# Tuning a minibinder for an electron transfer flavoprotein domain

The target is the electron transfer flavoprotein alpha/beta-subunit N-terminal domain-containing protein from an unclassified Devosia, possibly just one domain of it.

Target sequence: MFELAAAKLVWDLDEVKTFDLRAQAVETALSAVEPGARLILALGEGSDSQKLASLLTANGFGRSILTLIENLGQGDEQLRSQMAEFFMLADVGRNAICAVSVVAVPQGAPTSNTTPGPWG

Starting binder: SKYGPFFFRLSAAERDAMQAAFKKVKNSEKALIRLGREIKKSGSRSIYSFFFMLILNRDVEVYDRVYDALNN

The predicted pose of the binder on its target:
């Protein structure tokens, strides 16, 4: 399951940390969160992806990209991606896997004023 | 917004083809820009969105530069 999920994002599984949230708390993934990290998590509850997005945002990684993969490897497979700080998915279904591309947001007083401006 | 959300409705064949093409070019900005131009000419908004999602999940700085090159 994790190999197929990594292939959907064209990730090398050797560069990915994997978590089974049916067997461990979502907070255990925080130890692997650092700039540039790639995580794949098998979700245990429908709220797990929202909890993860909130934890990422609170810990300085709000610009991380979460990709929800539903029905992985099946004909009705779907991928949805959103930045952690805007992550608002209420209806996370069966066979859901969450992939995270960790991106640091500078936090703290000395670096908070270097927010990237408009991109055009 | 520039950074999503990303929604796709693609066939398995379309996803496989884009993933294979993306794998060949990896993070080469020039190759990504060239590929993005080809996709833009094809007219498929879903494939174009998926292409950018793959780049963003790889490297946000490369994403920014490729996005600007293709959408200016």
């Amino acid at each position: 399951m994790f190999e197929l999920a990594a292939a959907k994002l064209v990730w090398d599984l050797d560069e990915v940390k994997t978590f089974d949230l049916r067997a461990q708390a979502v907070e255990t993934a925080l130890s692997a969160v650092e700039p540039g990290a790639r995580l794949i998590l098998a979700l245990g509850e429908g709220s797990d992806s929202q909890k993860l997005a909130s934890l990422l945002t609170a810990n300085g990684f709000g610009r991380s990209i979460l990709t929800l993969i539903e029905n992985l490897g099946q004909g009705d497979e779907q991928l949805r991606s959103q930045m952690a700080e805007f992550f608002m998915l209420a209806d996370v279904g069966r066979n859901a896997i969450c992939a995270v591309s960790v991106v640091a947001v500078p936090q703290g007083a000395p670096t908070s004023n270097t927010t990237p401006g408009p991109w055009g | 917004s520039k950074y999503g959300p990303f929604f796709f409705r693609l066939s398995a064949a379309e996803r496989d083809a884009m993933q294979a093409a993306f794998k060949k070019v990896k993070n080469s900005e020039k190759a990504l820009i060239r590929l993005g131009r080809e996709i833009k000419k094809s007219g498929s908004r879903s494939i174009y969105s998926f292409f950018f999602m793959l780049i963003l999940n790889r490297d946000v700085e490369v994403y920014d530069r490729v996005y600007d090159a293709l959408n200016n």

Every structure and binding effect here is a model's prediction, not an experimental finding.

## Step 1: R58->L

In helix 3 of the starting design, our first reference, R58 hydrogen-bonds through its backbone to target R38, placing like charges close together. Does R58->L make a better binder?

Prediction: No, a worse one.

L58 finds no lasting contact and the pose shifts. The binder picks up target W119 and more of I65, but loses packing on L9 and L79 and a hydrogen bond to W11. Removing the charge is apparently not enough; this spot may need a polar side chain.

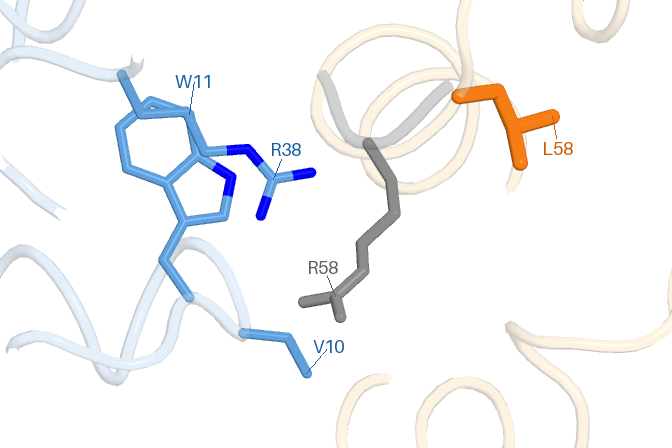
R58->L near target V10, W11 and R38, with the old side chain gray, the new one orange and target residues blue. Only one of the repeated predictions is pictured each time, with dashes for its possible hydrogen bonds; a bond that most other predictions lack is treated as absent in the text.

## Step 2: R15->M + Q19->F + F22->E

In helix 1, R15 forms a salt bridge with target E77, Q19 hydrogen-bonds to the target K8 backbone, and Q19 and F22 both rest on target V10. What's the verdict on changing all three?

Prediction: Unfavorable, with much weaker binding.

No reliable pose emerges. Polar contacts are removed and a charge replaces a hydrophobic ring, so no single change can be blamed.

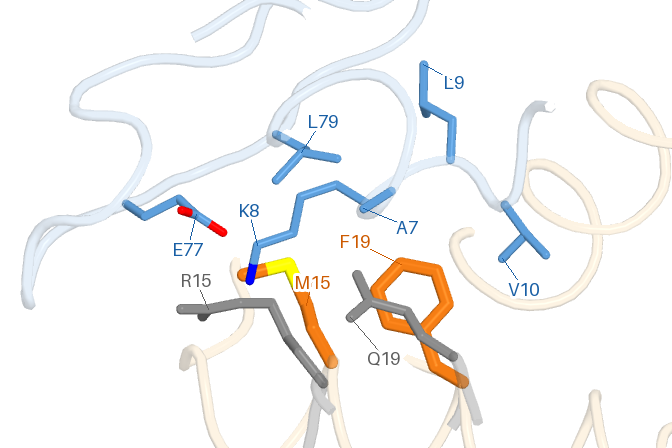
Q19->F and R15->M near target K8, V10, E77 and L79.

## Step 3: R15->A

Binder R15 lies against target E77 and pairs with its charge. Will R15->A let the binder engage more strongly?

Prediction: No, far less strongly.

This change alone leaves the binder without a dependable pose. Alanine has neither reach nor charge, which suggests the salt bridge is an anchor.

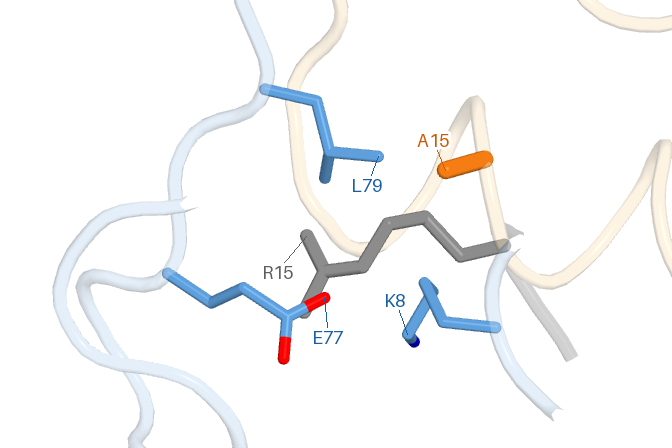
R15->A near target K8, E77 and L79.

## Step 4: F6->A

F6, in the binder's N-terminal loop, packs against target strand residue S81, and their backbones hydrogen-bond. Should I worry that F6->A might wreck binding?

Prediction: No, it should enhance binding.

The pose shifts, A6 only grazes target L79, R80 and W119, and binder F8 leaves L79. These contacts don't explain the gain. The variant becomes the reference.

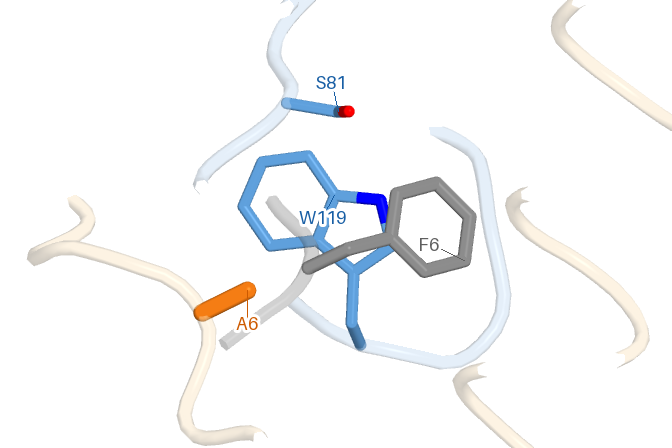
F6->A near target S81 and W119.

## Step 5: N57->L

In helix 3, N57 hydrogen-bonds to target T67, bonds through its backbone to W11 and S101, and leans on I65. Claim: the N57->L variant and the reference bind about equally. True or false?

Prediction: False; the variant binds far worse.

The model cannot place it with confidence. Leucine is similar in size but lacks the amide, so the side-chain bond to target T67 probably matters.

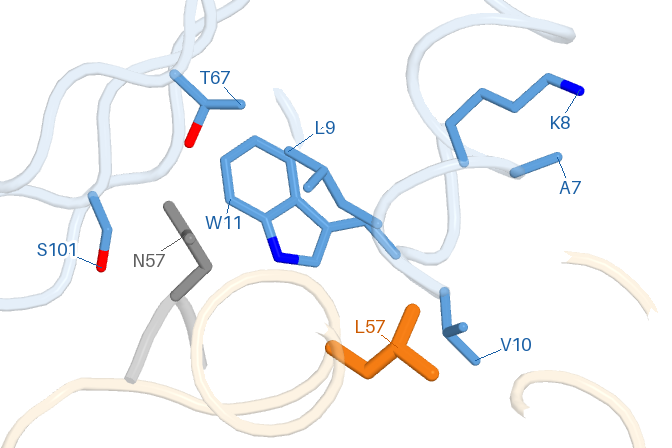
N57->L, laid onto the earlier design's pose, near target L9, W11, T67 and S101.

## Step 6: A6->F + Q19->R + V60->I

Binder A6 skims the target, Q19 contacts target K8 and V10, and V60 in helix 4 sits on target V103. What is the expected affinity change for this trio?

Prediction: An increase.

F6 regains its contacts with target S81. R19 keeps the K8 backbone bond and the packing, despite K8's like charge, and I60 stays on V103. As the pose shifts, binder Y3 bonds to target R63 and M53 settles on S81. The longer side chains may fit more snugly, but the credit cannot be divided. All three enter the reference, undoing step 4.

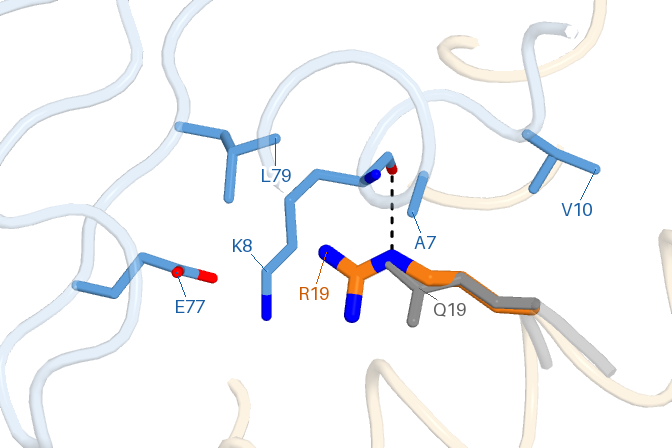
Q19->R near target K8, V10 and E77.

## Step 7: F22->L

The ring of binder F22 rests on V10, in a target loop. Does F22->L make a better binder?

Prediction: No, a worse one.

L22 has no consistent target contact. Leucine is still hydrophobic, but seems too short to cover the valine.

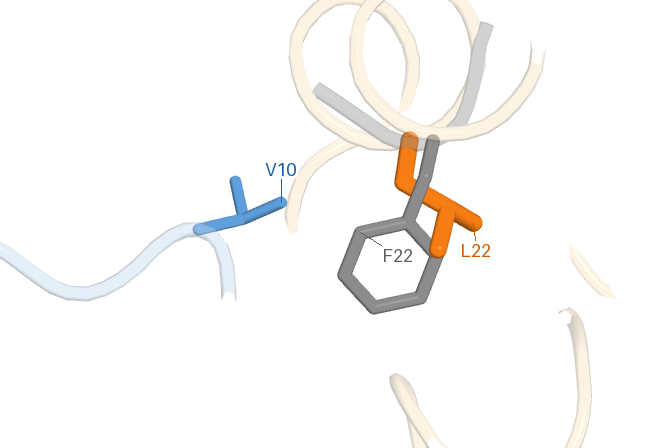
F22->L beside target V10.

## Step 8: I60->Y

Binder I60 packs against target V103. What's the binding verdict on I60->Y?

Prediction: Unfavorable, with much weaker binding.

No convincing pose remains. A site that accepts valine and isoleucine probably lacks room for a large ring with a hydroxyl.

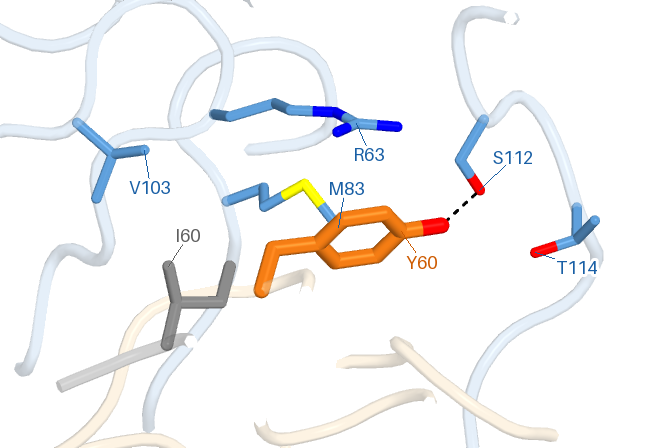
I60->Y near target R63, M83 and V103.

## Step 9: F22->N

The reference still has binder F22 against target V10. Will F22->N let the binder engage more strongly?

Prediction: No, far less strongly.

N22 hardly reaches the valine and the pose shifts, costing binder Y3 its bond to target R63, R15 its bond to the E77 backbone, and R58 its bond to the V10 backbone. A short polar group seems a poor partner for valine.

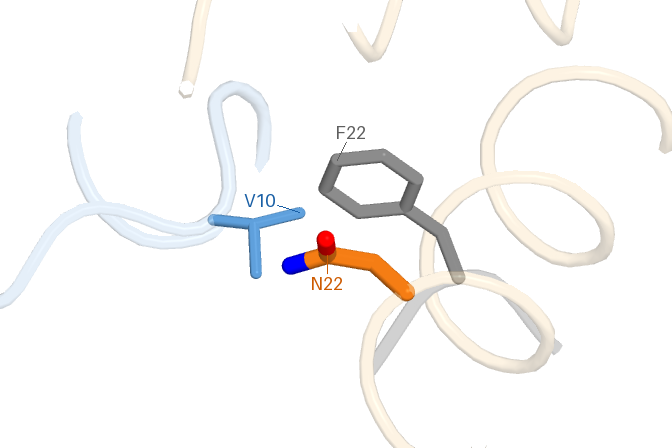
F22->N beside target V10.

## Step 10: R58->Q

Binder R58 now hydrogen-bonds to the target V10 backbone, and its own backbone bonds to the like-charged R38. Should I worry that R58->Q might wreck binding?

Prediction: No, it should enhance binding.

Q58 keeps those bonds and adds one to the target L9 backbone. Binder R15 gains packing on target L79, while N57 gains L9 but loses its bond to S101. Glutamine likely succeeds where leucine failed because it drops the repulsive charge while still hydrogen-bonding. This is the new reference.

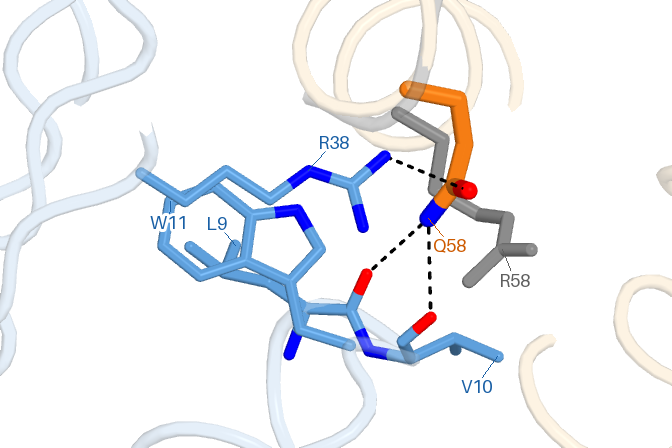
R58->Q near target L9, V10, W11 and R38.

## Step 11: F8->L + R15->Q + R19->E

Binder F8 and R15 lie on target L79, R15 also pairs with E77, and R19 contacts target K8 and V10. Claim: this variant and the reference bind about equally. True or false?

Prediction: False; the variant binds far worse.

There is no trustworthy pose. Glutamate might seem a match for target K8, but the reference's hydrogen bond is to that residue's backbone. Given step 3, losing R15 could be enough, though nothing separates these changes.

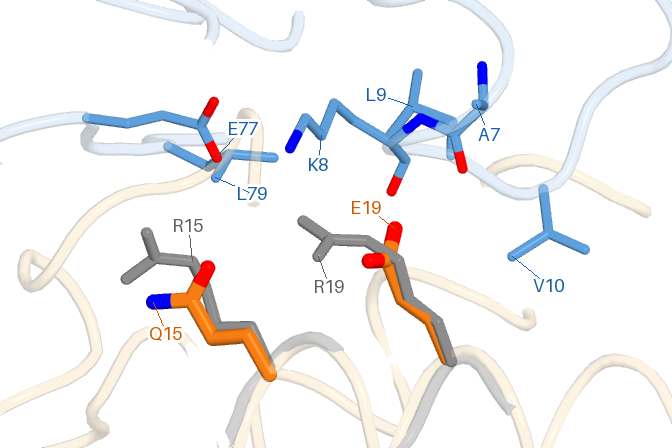
R19->E and R15->Q, laid onto the earlier design's pose, near target K8, V10, E77 and L79.

## Step 12: N72->I

N72, the binder's C-terminal residue, has no stable target contact. What is the expected affinity change for N72->I?

Prediction: None to speak of.

I72 makes no lasting contact either, so its chemistry probably matters little. The reference keeps N72.

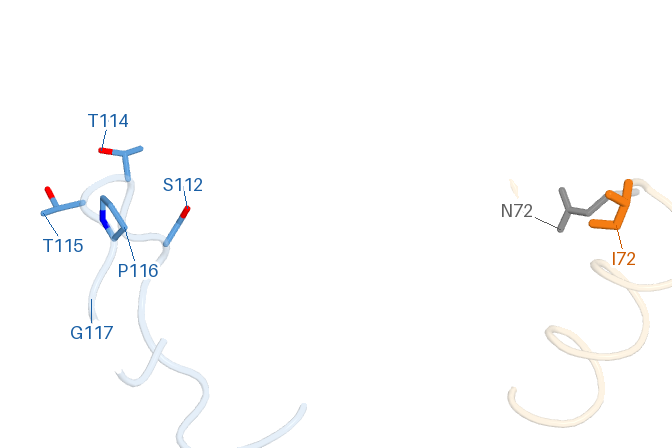
N72->I with target S112, T114, T115 and P116.

## Step 13: R45->M + L56->Q + Q58->M

In helix 3, R45 brushes target W119, L56 packs on I65, and Q58 hydrogen-bonds to target L9, V10 and R38. Does this combination make a better binder?

Prediction: No, a far worse one.

The binder's placement becomes uncertain. Q56 puts a polar group where a hydrophobic contact was, and M58 cannot make glutamine's side-chain bonds. Either could contribute, as could M45.

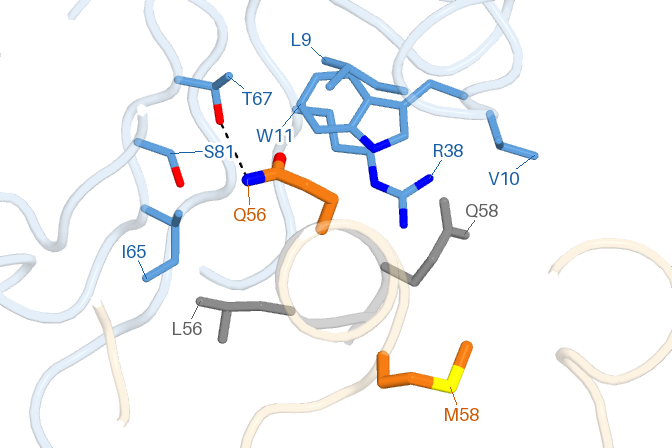
L56->Q and Q58->M near target L9, V10, R38 and I65.

## Step 14: F22->S

Binder F22 covers target V10, with K26 alongside. What's the binding verdict on F22->S?

Prediction: Unfavorable, with much weaker binding.

S22 holds no contact, and binder K26 also leaves the valine. With leucine costly and asparagine and serine very costly, both size and hydrophobicity appear to count here.

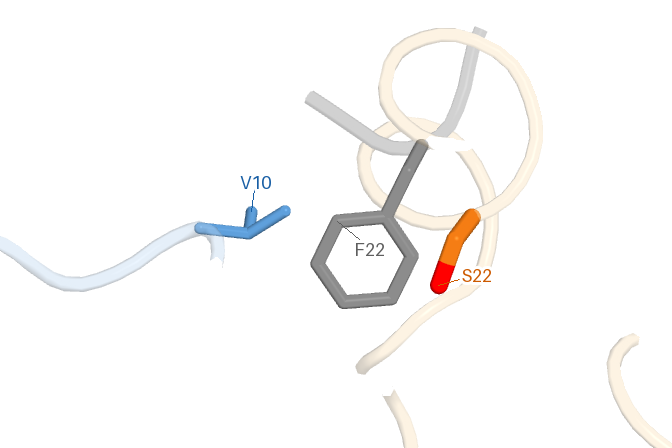
F22->S beside target V10.

## Step 15: L56->I

Binder L56 sits against I65, on a target strand. Will L56->I let the binder engage more strongly?

Prediction: Yes, more strongly.

I56 packs on the same residue, so the contacts alone don't explain the gain. Branching closer to the backbone may give a better fit. The change joins the reference.

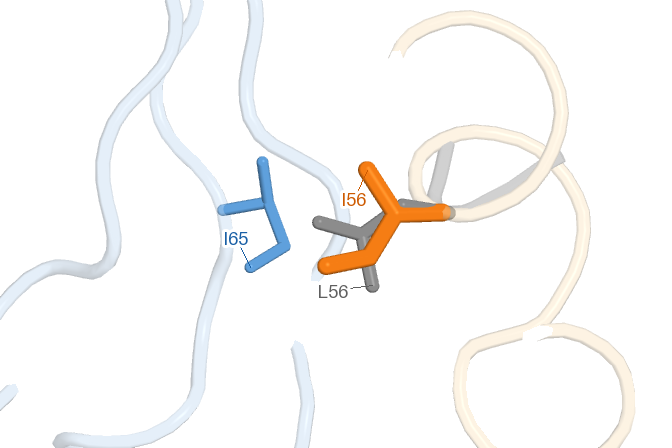
L56->I beside target I65.

## Step 16: P5->L

P5, in the binder's N-terminal loop, lies against target Q82. Should I worry that P5->L might wreck binding?

Prediction: No, it seems to leave binding alone.

L5 keeps target Q82 and reaches L89, while binder F7 meets target R80. The extra contacts bring no evident benefit, so P5 stays.

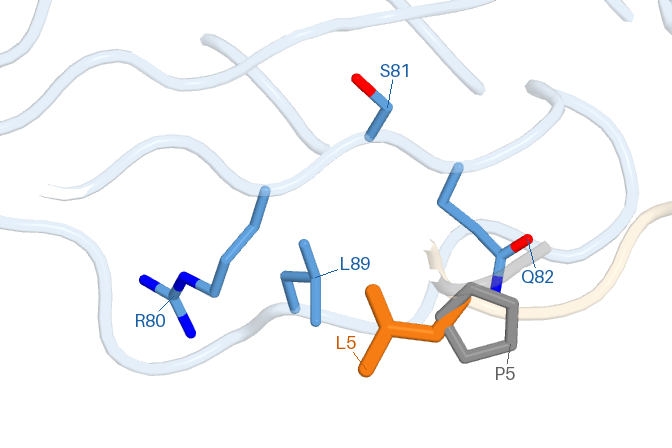
P5->L near target R80, S81, Q82 and L89.

## What this target wants

The best design comes from step 15 and carries Q19->R + L56->I + R58->Q + V60->I. It is predicted to bind far better than the start, with a confidently modelled interface.

Final binder: SKYGPFFFRLSAAERDAMRAAFKKVKNSEKALIRLGREIKKSGSRSIYSFFFMLIINQDIEVYDRVYDALNN

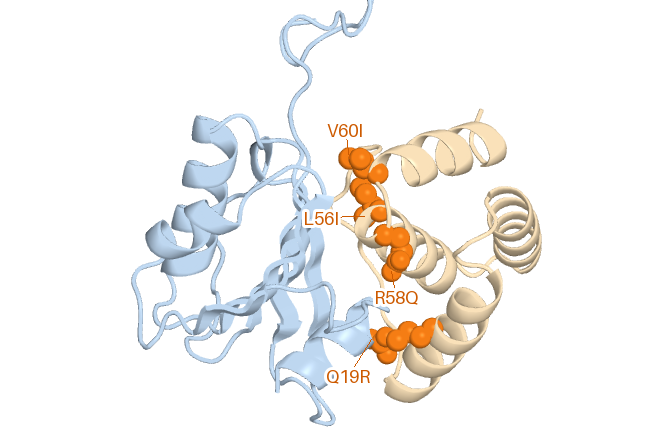
The final complex, with the target pale blue, the binder pale orange and side chains that differ from the start as orange spheres.

In the binder's helix 1, the predictions favor R15 for its salt bridge with target E77, and a large hydrophobic ring at 22 over target V10. R19 fits along the target K8 backbone, though its own contribution is never isolated.

In helix 3, they favor neutral amides: N57 bonding to target T67, and Q58 to the backbone of L9 and V10. Compact, branched hydrophobics suit binder position 56 against target I65 and, in helix 4, position 60 against V103. Binder Y3 and D64 add polar contacts with target R63, while positions 5, 6 and 72 appear more forgiving.

The predictions argue against removing the binder's R15, shrinking F22 or making it polar, replacing the amides at 57 and 58 with hydrophobic groups, and putting a bulky ring at 60.